# Substitutions in a minibinder directed at a plant dynein light chain

The binder covered an exposed β-strand of a dynein light chain from Pentapetalae, together with the loops at its ends and the adjoining face of the sheet.

Target sequence: MVVKQPSLVVNGMDKRRSFSDAKVELANFLVTNCAKVVSADMPPFMQIHAVGFARKIKDSLEKFTSKTLALSLKKELDGVYGPAWHCIVGTSFGSFVTHSVGGFLYFSLDQKLYVLIFKTTVQRAD

Starting sequence of the 92-residue binder: SRRRAERRRAALEAAVERLRAALPDEFEVSLVNADPDDPGAAVVAFRRRGRPDEPPYHLDADAEMVDEVTDLAIEQLRRAARGLPVRDILLQ

Co-folded model of the target and the binder:
């Protein structure tokens, strides 16, 4: 695979825009969704995806629990970005985790509910 | 609240100093912010010097849990320095 240089479009964004434009978009998205990022090692487009999906699930009136949200987030991220994602949802917890570069996000919704997301390498059977 | 965020940040800063004192010099330990407009948005980050391919580690905790998580993290990082597997820690 050699260098390829017209443009790159990810999630409907034109990647020719600067990374700082993506950070501004993320900041506005967080405000709109009543979310705050505590810590991240994750591209802005992926943060928007995770937070937006979490907001959608939390706003569902059907049945919301912390475990349901965590499972839904893990399944969504595994499906879109490949396994193995881990998700913990709660009002308070302590953690020490290792994660793949670019695969860590810790954020809150409604200043109450905290979501920890991290990706690990899938162990090969062979 | 502002008071809770300040307590958490102070506890994490103290944890960074404990970690630097307890771990071999090969570990870099720092407090990092993901959002400069939110002073409570902080986590402790770790990496081994000269190992850019190794995954980073993160430690976070509410103030009342910081000491216990830090103790457990030190044990895991000492295992890592010996080439032993590291386990994730979650307390609730």
């Amino acid at each position: 695979m050699v260098v390829k240089q017209p443009s790159l479009v990810v999630n409907g964004m034109d990647k020719r825009r600067s990374f700082s434009d993506a950070k501004v978009e993320l900041a506005n998205f967080l405000v709109t969704n009543c979310a705050k990022v505590v810590s991240a090692d994750m591209p802005p487009f992926m943060q928007i995806h995770a937070v937006g999906f979490a907001r959608k699930i939390k706003d569902s009136l059907e049945k919301f629990t912390s475990k349901t949200l965590a499972l839904s987030l893990k399944k969504e991220l595994d499906g879109v970005y490949g396994p193995a994602w881990h998700c913990i949802v709660g009002t308070s917890f302590g953690s020490f985790v290792t994660h793949s570069v670019g695969g860590f996000l810790y954020f809150s919704l409604d200043q109450k509910l905290y979501v920890l997301i991290f990706k690990t390498t899938v162990q090969r059977a062979d | 609240s502002r008071r809770r965020a300040e307590r958490r940040r102070a506890a994490l800063e103290a944890a960074v100093e404990r970690l630097r004192a307890a771990l071999p010099d090969e570990f870099e330990v720092s407090l990092v912010n993901a959002d400069p407009d939110d002073p409570g948005a902080a986590v402790v980050a770790f990496r081994r010097r000269g190992r850019p391919d190794e995954p980073p580690y993160h430690l976070d905790a509410d103030a009342e849990m910081v000491d216990e998580v830090t103790d457990l993290a030190i044990e895991q990082l000492r295992r890592a320095a010996r080439g032993l597997p590291v386990r994730d820690i979650l307390l609730q």

In the starting model, two binder strands made backbone hydrogen bonds with the target segment from Gly94 to Val97, and a binder helix lay over target Phe93, Gly94 and Phe96. All structures and outcomes described here were computed from models of the interface, and none was measured. Each candidate was made from, and compared with, the best design up to that point, termed the reference. Substituted positions always belong to the binder.

(1) Loop residue Ala42, which grazed target Val38, was changed to Tyr. The candidate was predicted to bind worse than the starting design, which remained the reference. It could not be placed reliably on the target, so no contacts explained the loss; the aromatic ring may have been too large for this loop.

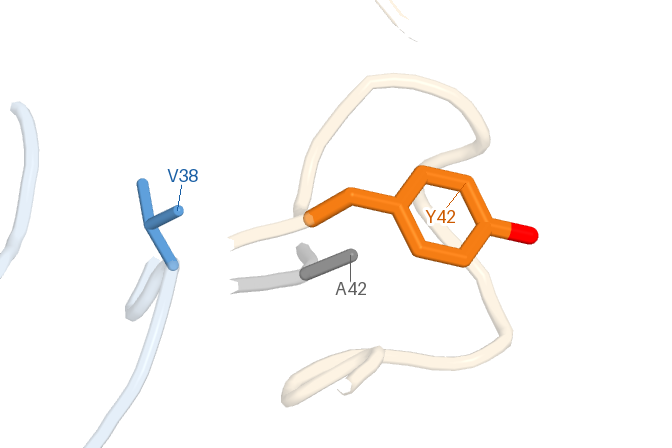
Ala42 to Tyr beside target Val38, with the old side chain in gray, the new one in orange and the target residue in blue. Throughout, dashed lines are the polar contacts of just the one model drawn; the text follows the consensus of the predictions, so the two can differ.

(2) The same Ala42, at the edge of target Val38, was changed to Ile. Predicted affinity appeared about the same, and Ala was kept. Ile42 also only brushed target Val38, suggesting room for a moderate aliphatic side chain but little for it to grip.

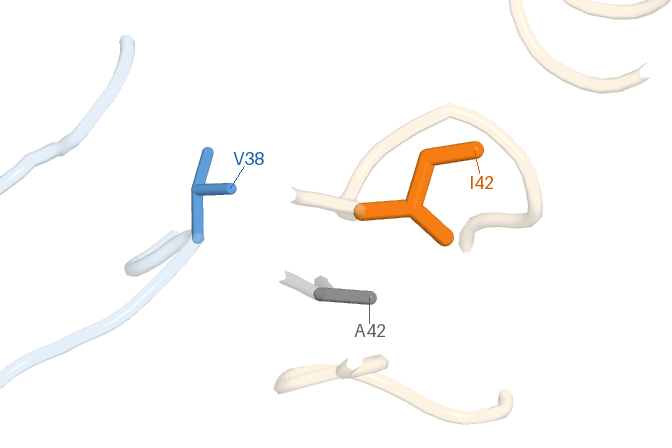
Ala42 to Ile beside target Val38.

(3) Ala41 to Trp, His58 to Gln and Ile89 to Trp were combined. Ala41 had rested on target Val38, while strand residues His58 and Ile89 had paired with the backbones of target Val97 and Phe96, respectively. The computed consequence for complex formation was a large loss, and the set was dropped. No reliable pose emerged. The tryptophans may have crowded the interface, but no single substitution could be blamed.

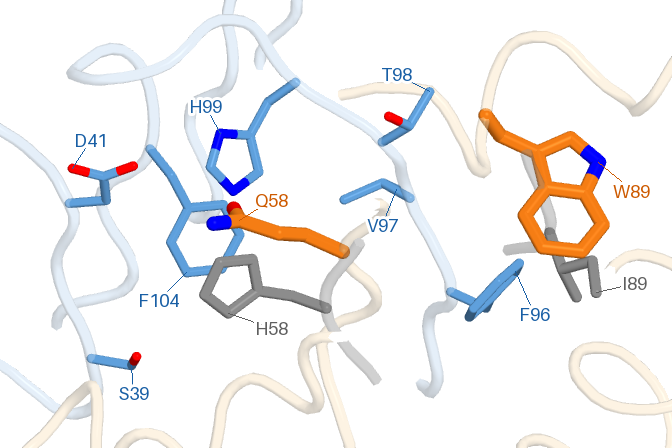
Ile89 to Trp and His58 to Gln, superimposed on the earlier pose, near target Phe96, Val97, His99 and Phe104.

(4) Strand residue Asp60 was changed to Leu. It had paired with the backbone of target Ser95 and lain against target Tyr106, to which it was hydrogen-bonded. The candidate was predicted to bind far better and became the reference. Leu60 kept the pairing and packed against target Tyr106 and Leu116, a largely nonpolar patch that probably suited a hydrocarbon better than a carboxylate. Elsewhere, binder Asn33 and Asp38 gained hydrogen bonds to target Val38 and Tyr114, respectively.

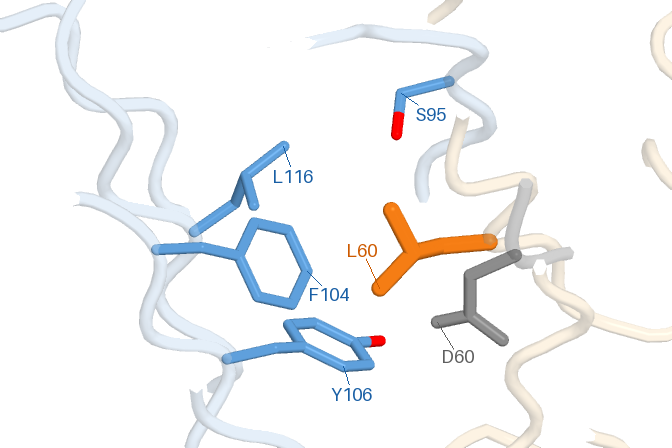
Asp60 to Leu among target Ser95, Phe104, Tyr106 and Leu116.

(5) Strand residue Leu91, whose backbone paired with target Gly94, was changed to Trp. Modelled affinity appeared lower, and Leu was kept. Trp91 preserved the pairing and leaned on the same glycine, while the target contacts of binder Asn33 and Asp38 disappeared. Accommodating the indole may have shifted the binder.

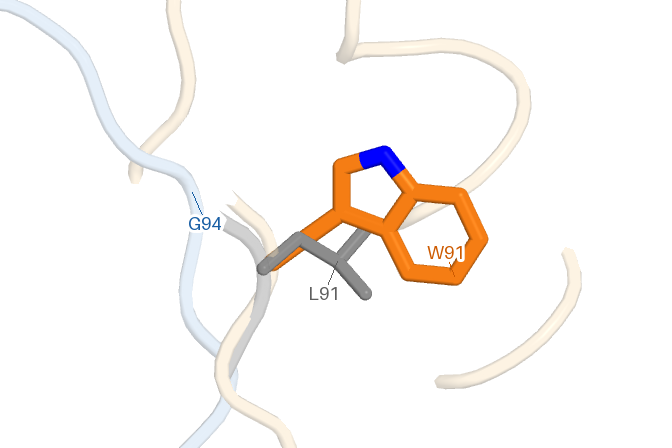
Leu91 to Trp beside target Gly94.

(6) Helix residue Met65, which lay against target Phe93, was changed to Leu. The computed effect on complex formation was negligible, and the reference stood. Leu65 met the same ring, apparently as an equivalent nonpolar partner. The contacts of binder Asn33 and Asp38 vanished here too, which argued against their being essential.

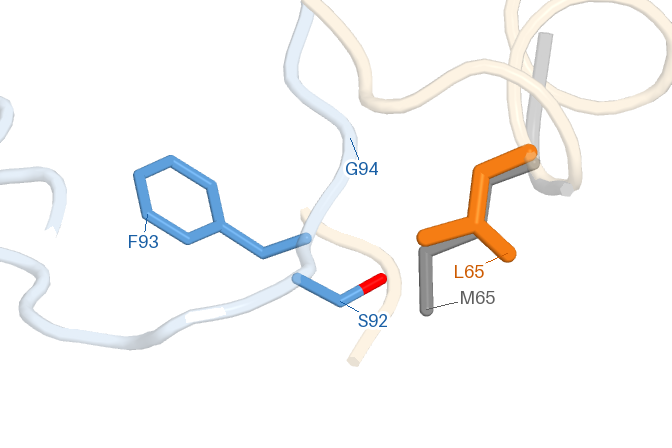
Met65 to Leu near target Ser92, Phe93 and Gly94.

(7) Loop residue Asn33, hydrogen-bonded to the backbone of target Val38, was changed to Tyr. The candidate was expected to bind about equally well and was not carried forward. Tyr33 replaced the hydrogen bond with packing against that valine, seemingly an even exchange.

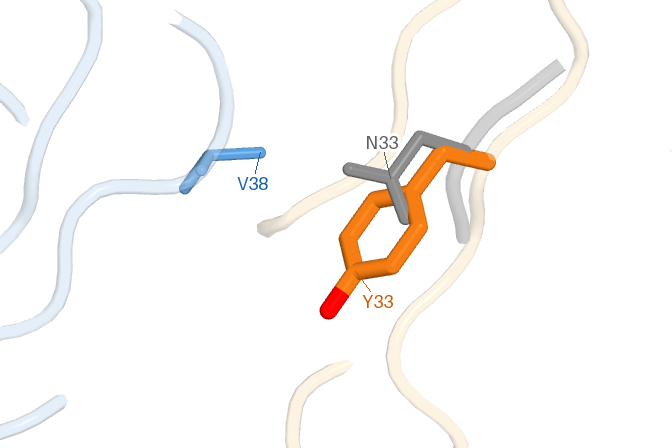
Asn33 to Tyr beside target Val38.

(8) Phe46 to Trp, Asp62 to Asn and Ile89 to Asn were combined. Phe46 and Ile89 had both contacted target Phe96, and Asp62 had hydrogen-bonded to target Ser92. Predicted affinity appeared lower, and none was retained. Asn62 kept its hydrogen bond, but Trp46 scarcely reached target Phe96, and Asn89 lost both packing and backbone pairing with it, meeting target Val97, Thr98 and Phe118 instead. A looser hold on target Phe96 was a plausible cause, although the substitutions were not separated.

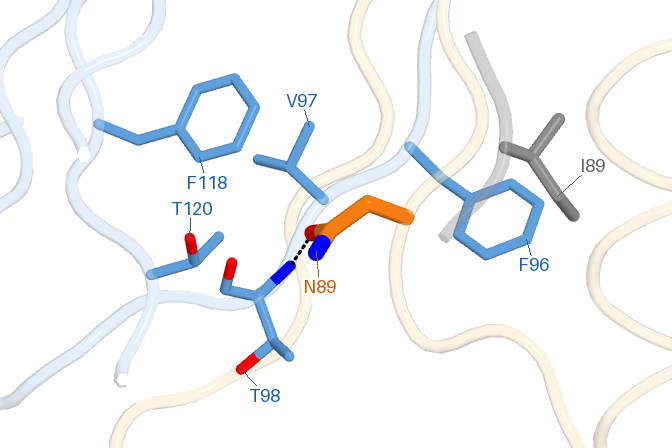
Ile89 to Asn, with the earlier binder superimposed on the new pose, near target Phe96, Val97, Thr98 and Phe118.

(9) Loop residue Gly40, whose backbone hydrogen-bonded to target Tyr106, was changed to Ala. The modelled result for complex formation was a loss, so Gly stayed. Ala40 lacked that bond and only skimmed target Val38. The loop may have needed a backbone conformation that glycine adopts more easily.

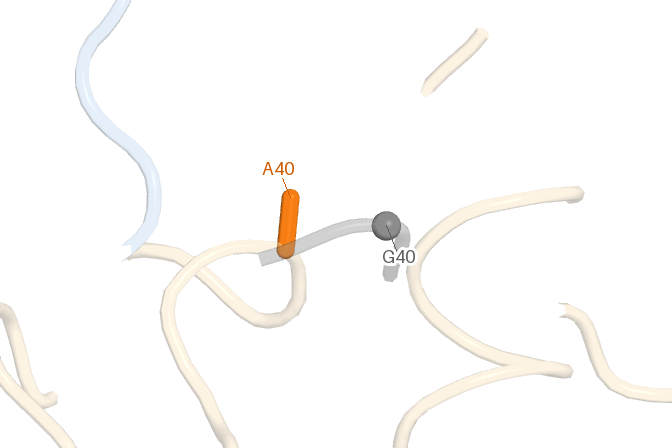
Gly40 to Ala, with the earlier binder superimposed on the new pose and no target residue near enough to be drawn.

(10) Loop residue Pro56, whose backbone hydrogen-bonded to target Thr98, was changed to Thr. The candidate was predicted to bind worse and was set aside. Thr56 lay against target His99, but the hydrogen bond was gone. The rigidity of proline may have helped to shape the approach to the following binder strand.

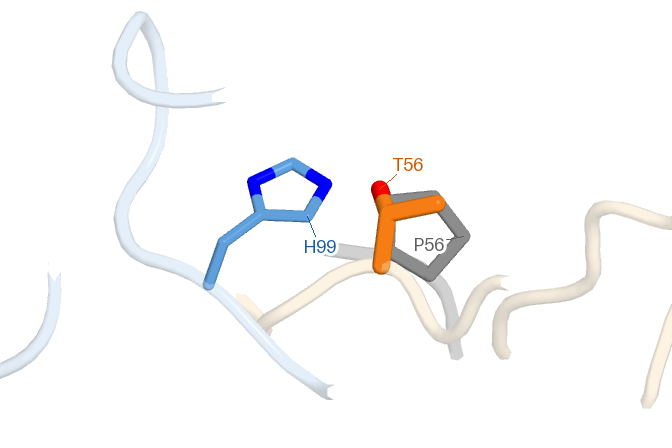
Pro56 to Thr beside target His99.

(11) Leu59 to Ser, Leu77 to Phe and Gln92 to Asn were combined. Leu59 had lightly touched target Ser95 and Phe96, Leu77 had rested on target Phe96, and Gln92 on target Phe93. Computed affinity appeared far lower, and the reference stood. Without a dependable pose, the cause remained open; a polar residue in the strand or a bulkier one in the helix might have disturbed the binder's own packing.

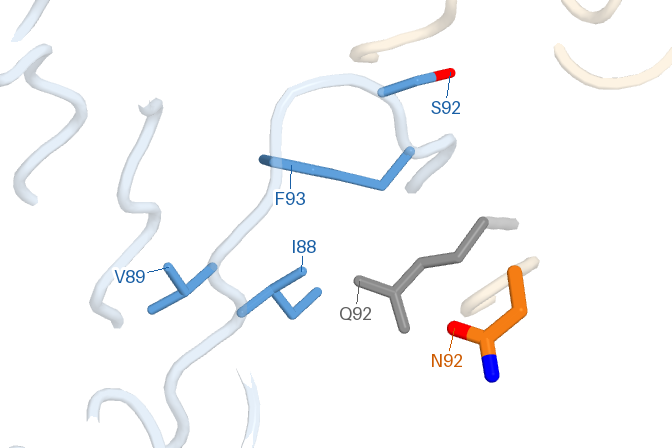
Gln92 to Asn near target Ile88, Val89, Ser92 and Phe93.

(12) Leu60, in contact with target Tyr106 and Leu116, was changed to Ala. The predicted consequence for complex formation was a loss, and Leu was kept. Ala60 retained the backbone pairing and touched target Tyr106 but no longer reached target Leu116. This suggested that the site rewarded nonpolar bulk, beyond the mere absence of charge.

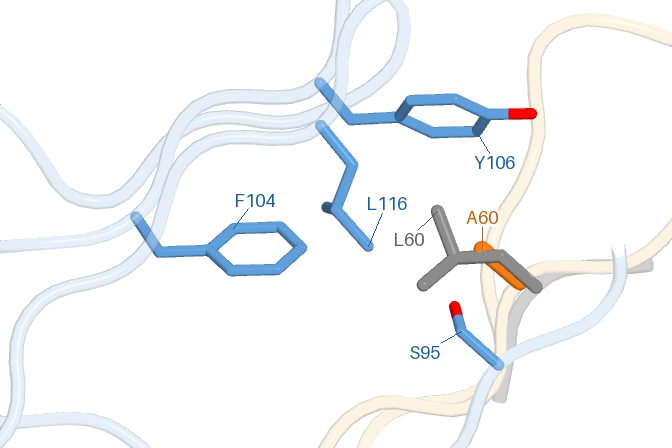
Leu60 to Ala among target Ser95, Phe104, Tyr106 and Leu116.

(13) Leu60, with the same contacts to target Tyr106 and Leu116, was changed to Val. The candidate was predicted to bind better and became the reference. Val60 held both contacts and added target Phe104. Its β-branched side chain, a type generally favored in strands, probably supported the pairing while still covering the patch.

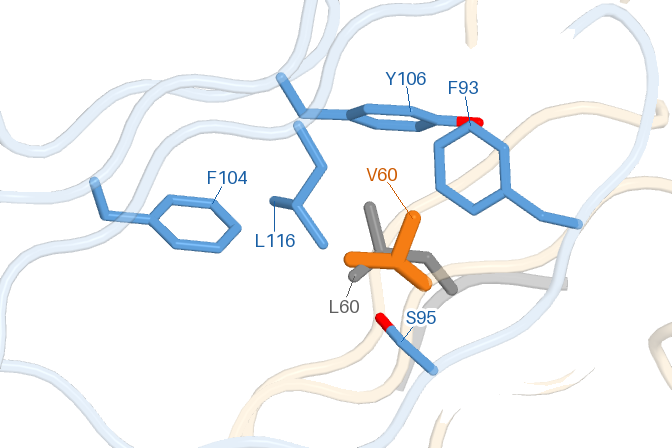
Leu60 to Val among target Phe93, Ser95, Phe104, Tyr106 and Leu116.

(14) Strand residue Leu90, which rested on target Ile88, was changed to Thr. Modelled affinity appeared higher, and this candidate became the reference. Thr90 kept that contact and added a hydrogen bond to target Ser95. With a methyl and a hydroxyl, threonine seemed to match a site where nonpolar and polar groups sat side by side.

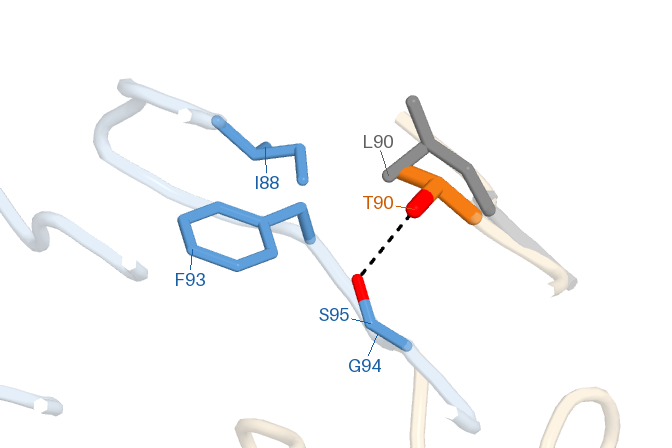
Leu90 to Thr near target Ile88, Phe93, Gly94 and Ser95.

(15) Phe46 to Ile, Val60 to Leu and Met65 to His were combined. In the reference, Phe46 contacted target Phe96, Val60 target Ser95, Phe104 and Tyr106, and Met65 target Phe93. The computed effect on complex formation was a gain, and all three were carried forward. Ile46 only grazed target Phe96, Leu60 additionally reached target Phe93 and Leu116, and His65 stayed on target Phe93 while hydrogen-bonding to target Ser92. Binder Arg8 also bonded to target Tyr106. Because Leu60 had earlier ranked below Val, the gain probably depended on the accompanying substitutions or the altered background, but none could be credited alone.

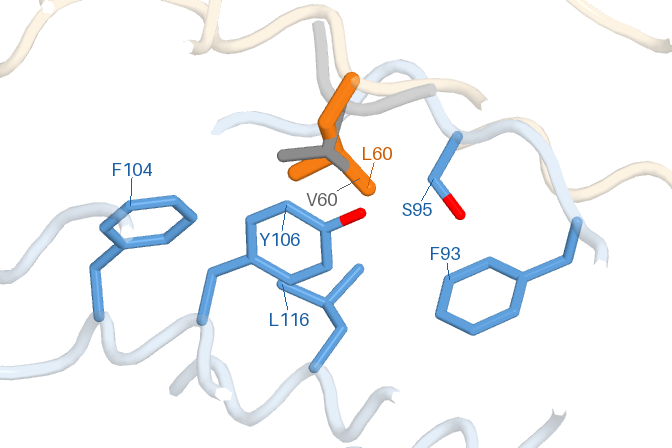
Val60 to Leu among target Phe93, Ser95, Phe104, Tyr106 and Leu116.

(16) His58 to Phe, Asp62 to Ser and Gln92 to Arg were combined. His58 had hydrogen-bonded to target His99 and Asp62 to target Ser92, while Gln92 had lain on target Phe93. The candidate was expected to bind about equally well, and the reference stood. Those interactions were lost, but bonds to the backbones of target Val97, Phe93 and Val89 persisted, and Phe58 still met target His99 and Phe104. The preserved backbone bonding may have mattered more, or opposing effects may have cancelled.

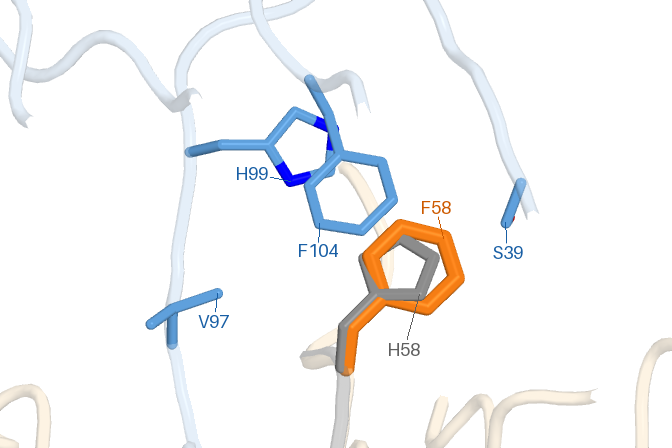
His58 to Phe near target Ser39, Val97, His99 and Phe104.

(17) Helix residue Gln76, which lay against target Phe96, was changed to Trp. Predicted affinity appeared essentially unchanged, and Gln was kept. Trp76 made only marginal contact with that ring, while binder Val86 came to rest on it, perhaps compensating.

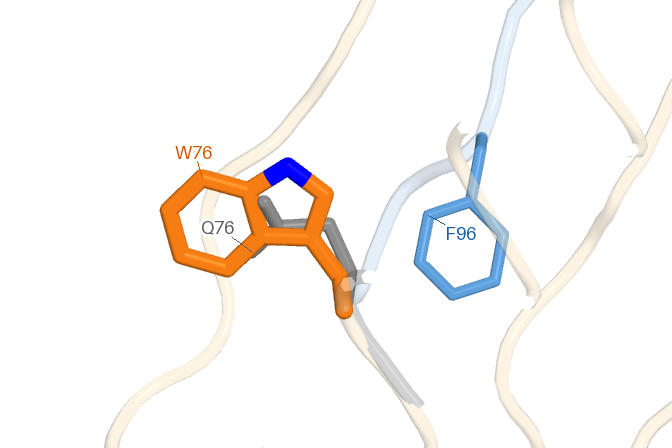
Gln76 to Trp beside target Phe96.

The best design overall was candidate 15, which had a confidently modelled interface and was predicted to bind far better than the starting design. It carried Phe46 to Ile, Asp60 to Leu, Met65 to His and Leu90 to Thr.

Final sequence: SRRRAERRRAALEAAVERLRAALPDEFEVSLVNADPDDPGAAVVAIRRRGRPDEPPYHLLADAEHVDEVTDLAIEQLRRAARGLPVRDITLQ

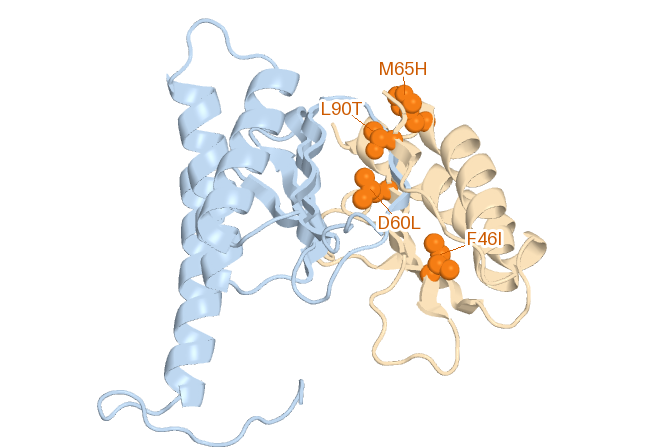
The final complex, with the target in pale blue, the binder in pale orange and the side chains that differ from the start as orange spheres.

The predictions favored a binder anchored by backbone pairing, with positions 58, 60 and 62 bonded to target Val97, Ser95 and Phe93, and positions 89 and 91 to target Phe96 and Gly94. The clearest side-chain preference was at binder position 60, where Leu or Val covered target Phe104, Tyr106 and Leu116. Thr was favored at position 90, between target Ile88 and Ser95. The best design also surrounded target Phe96 with binder Tyr57, Ala73, Gln76, Leu77 and Ile89, and placed His65 against target Ser92 and Phe93, although the separate contribution of that histidine was unknown.

The predictions disfavored Asp or Ala at binder position 60, Tyr at 42 and Trp at 91, as well as the tested replacements of loop residues Gly40 and Pro56. Both combinations that replaced Ile89 also ranked lower, as did the one altering Leu59, Leu77 and Gln92. Larger aromatic side chains at positions 33 and 76 brought no predicted benefit.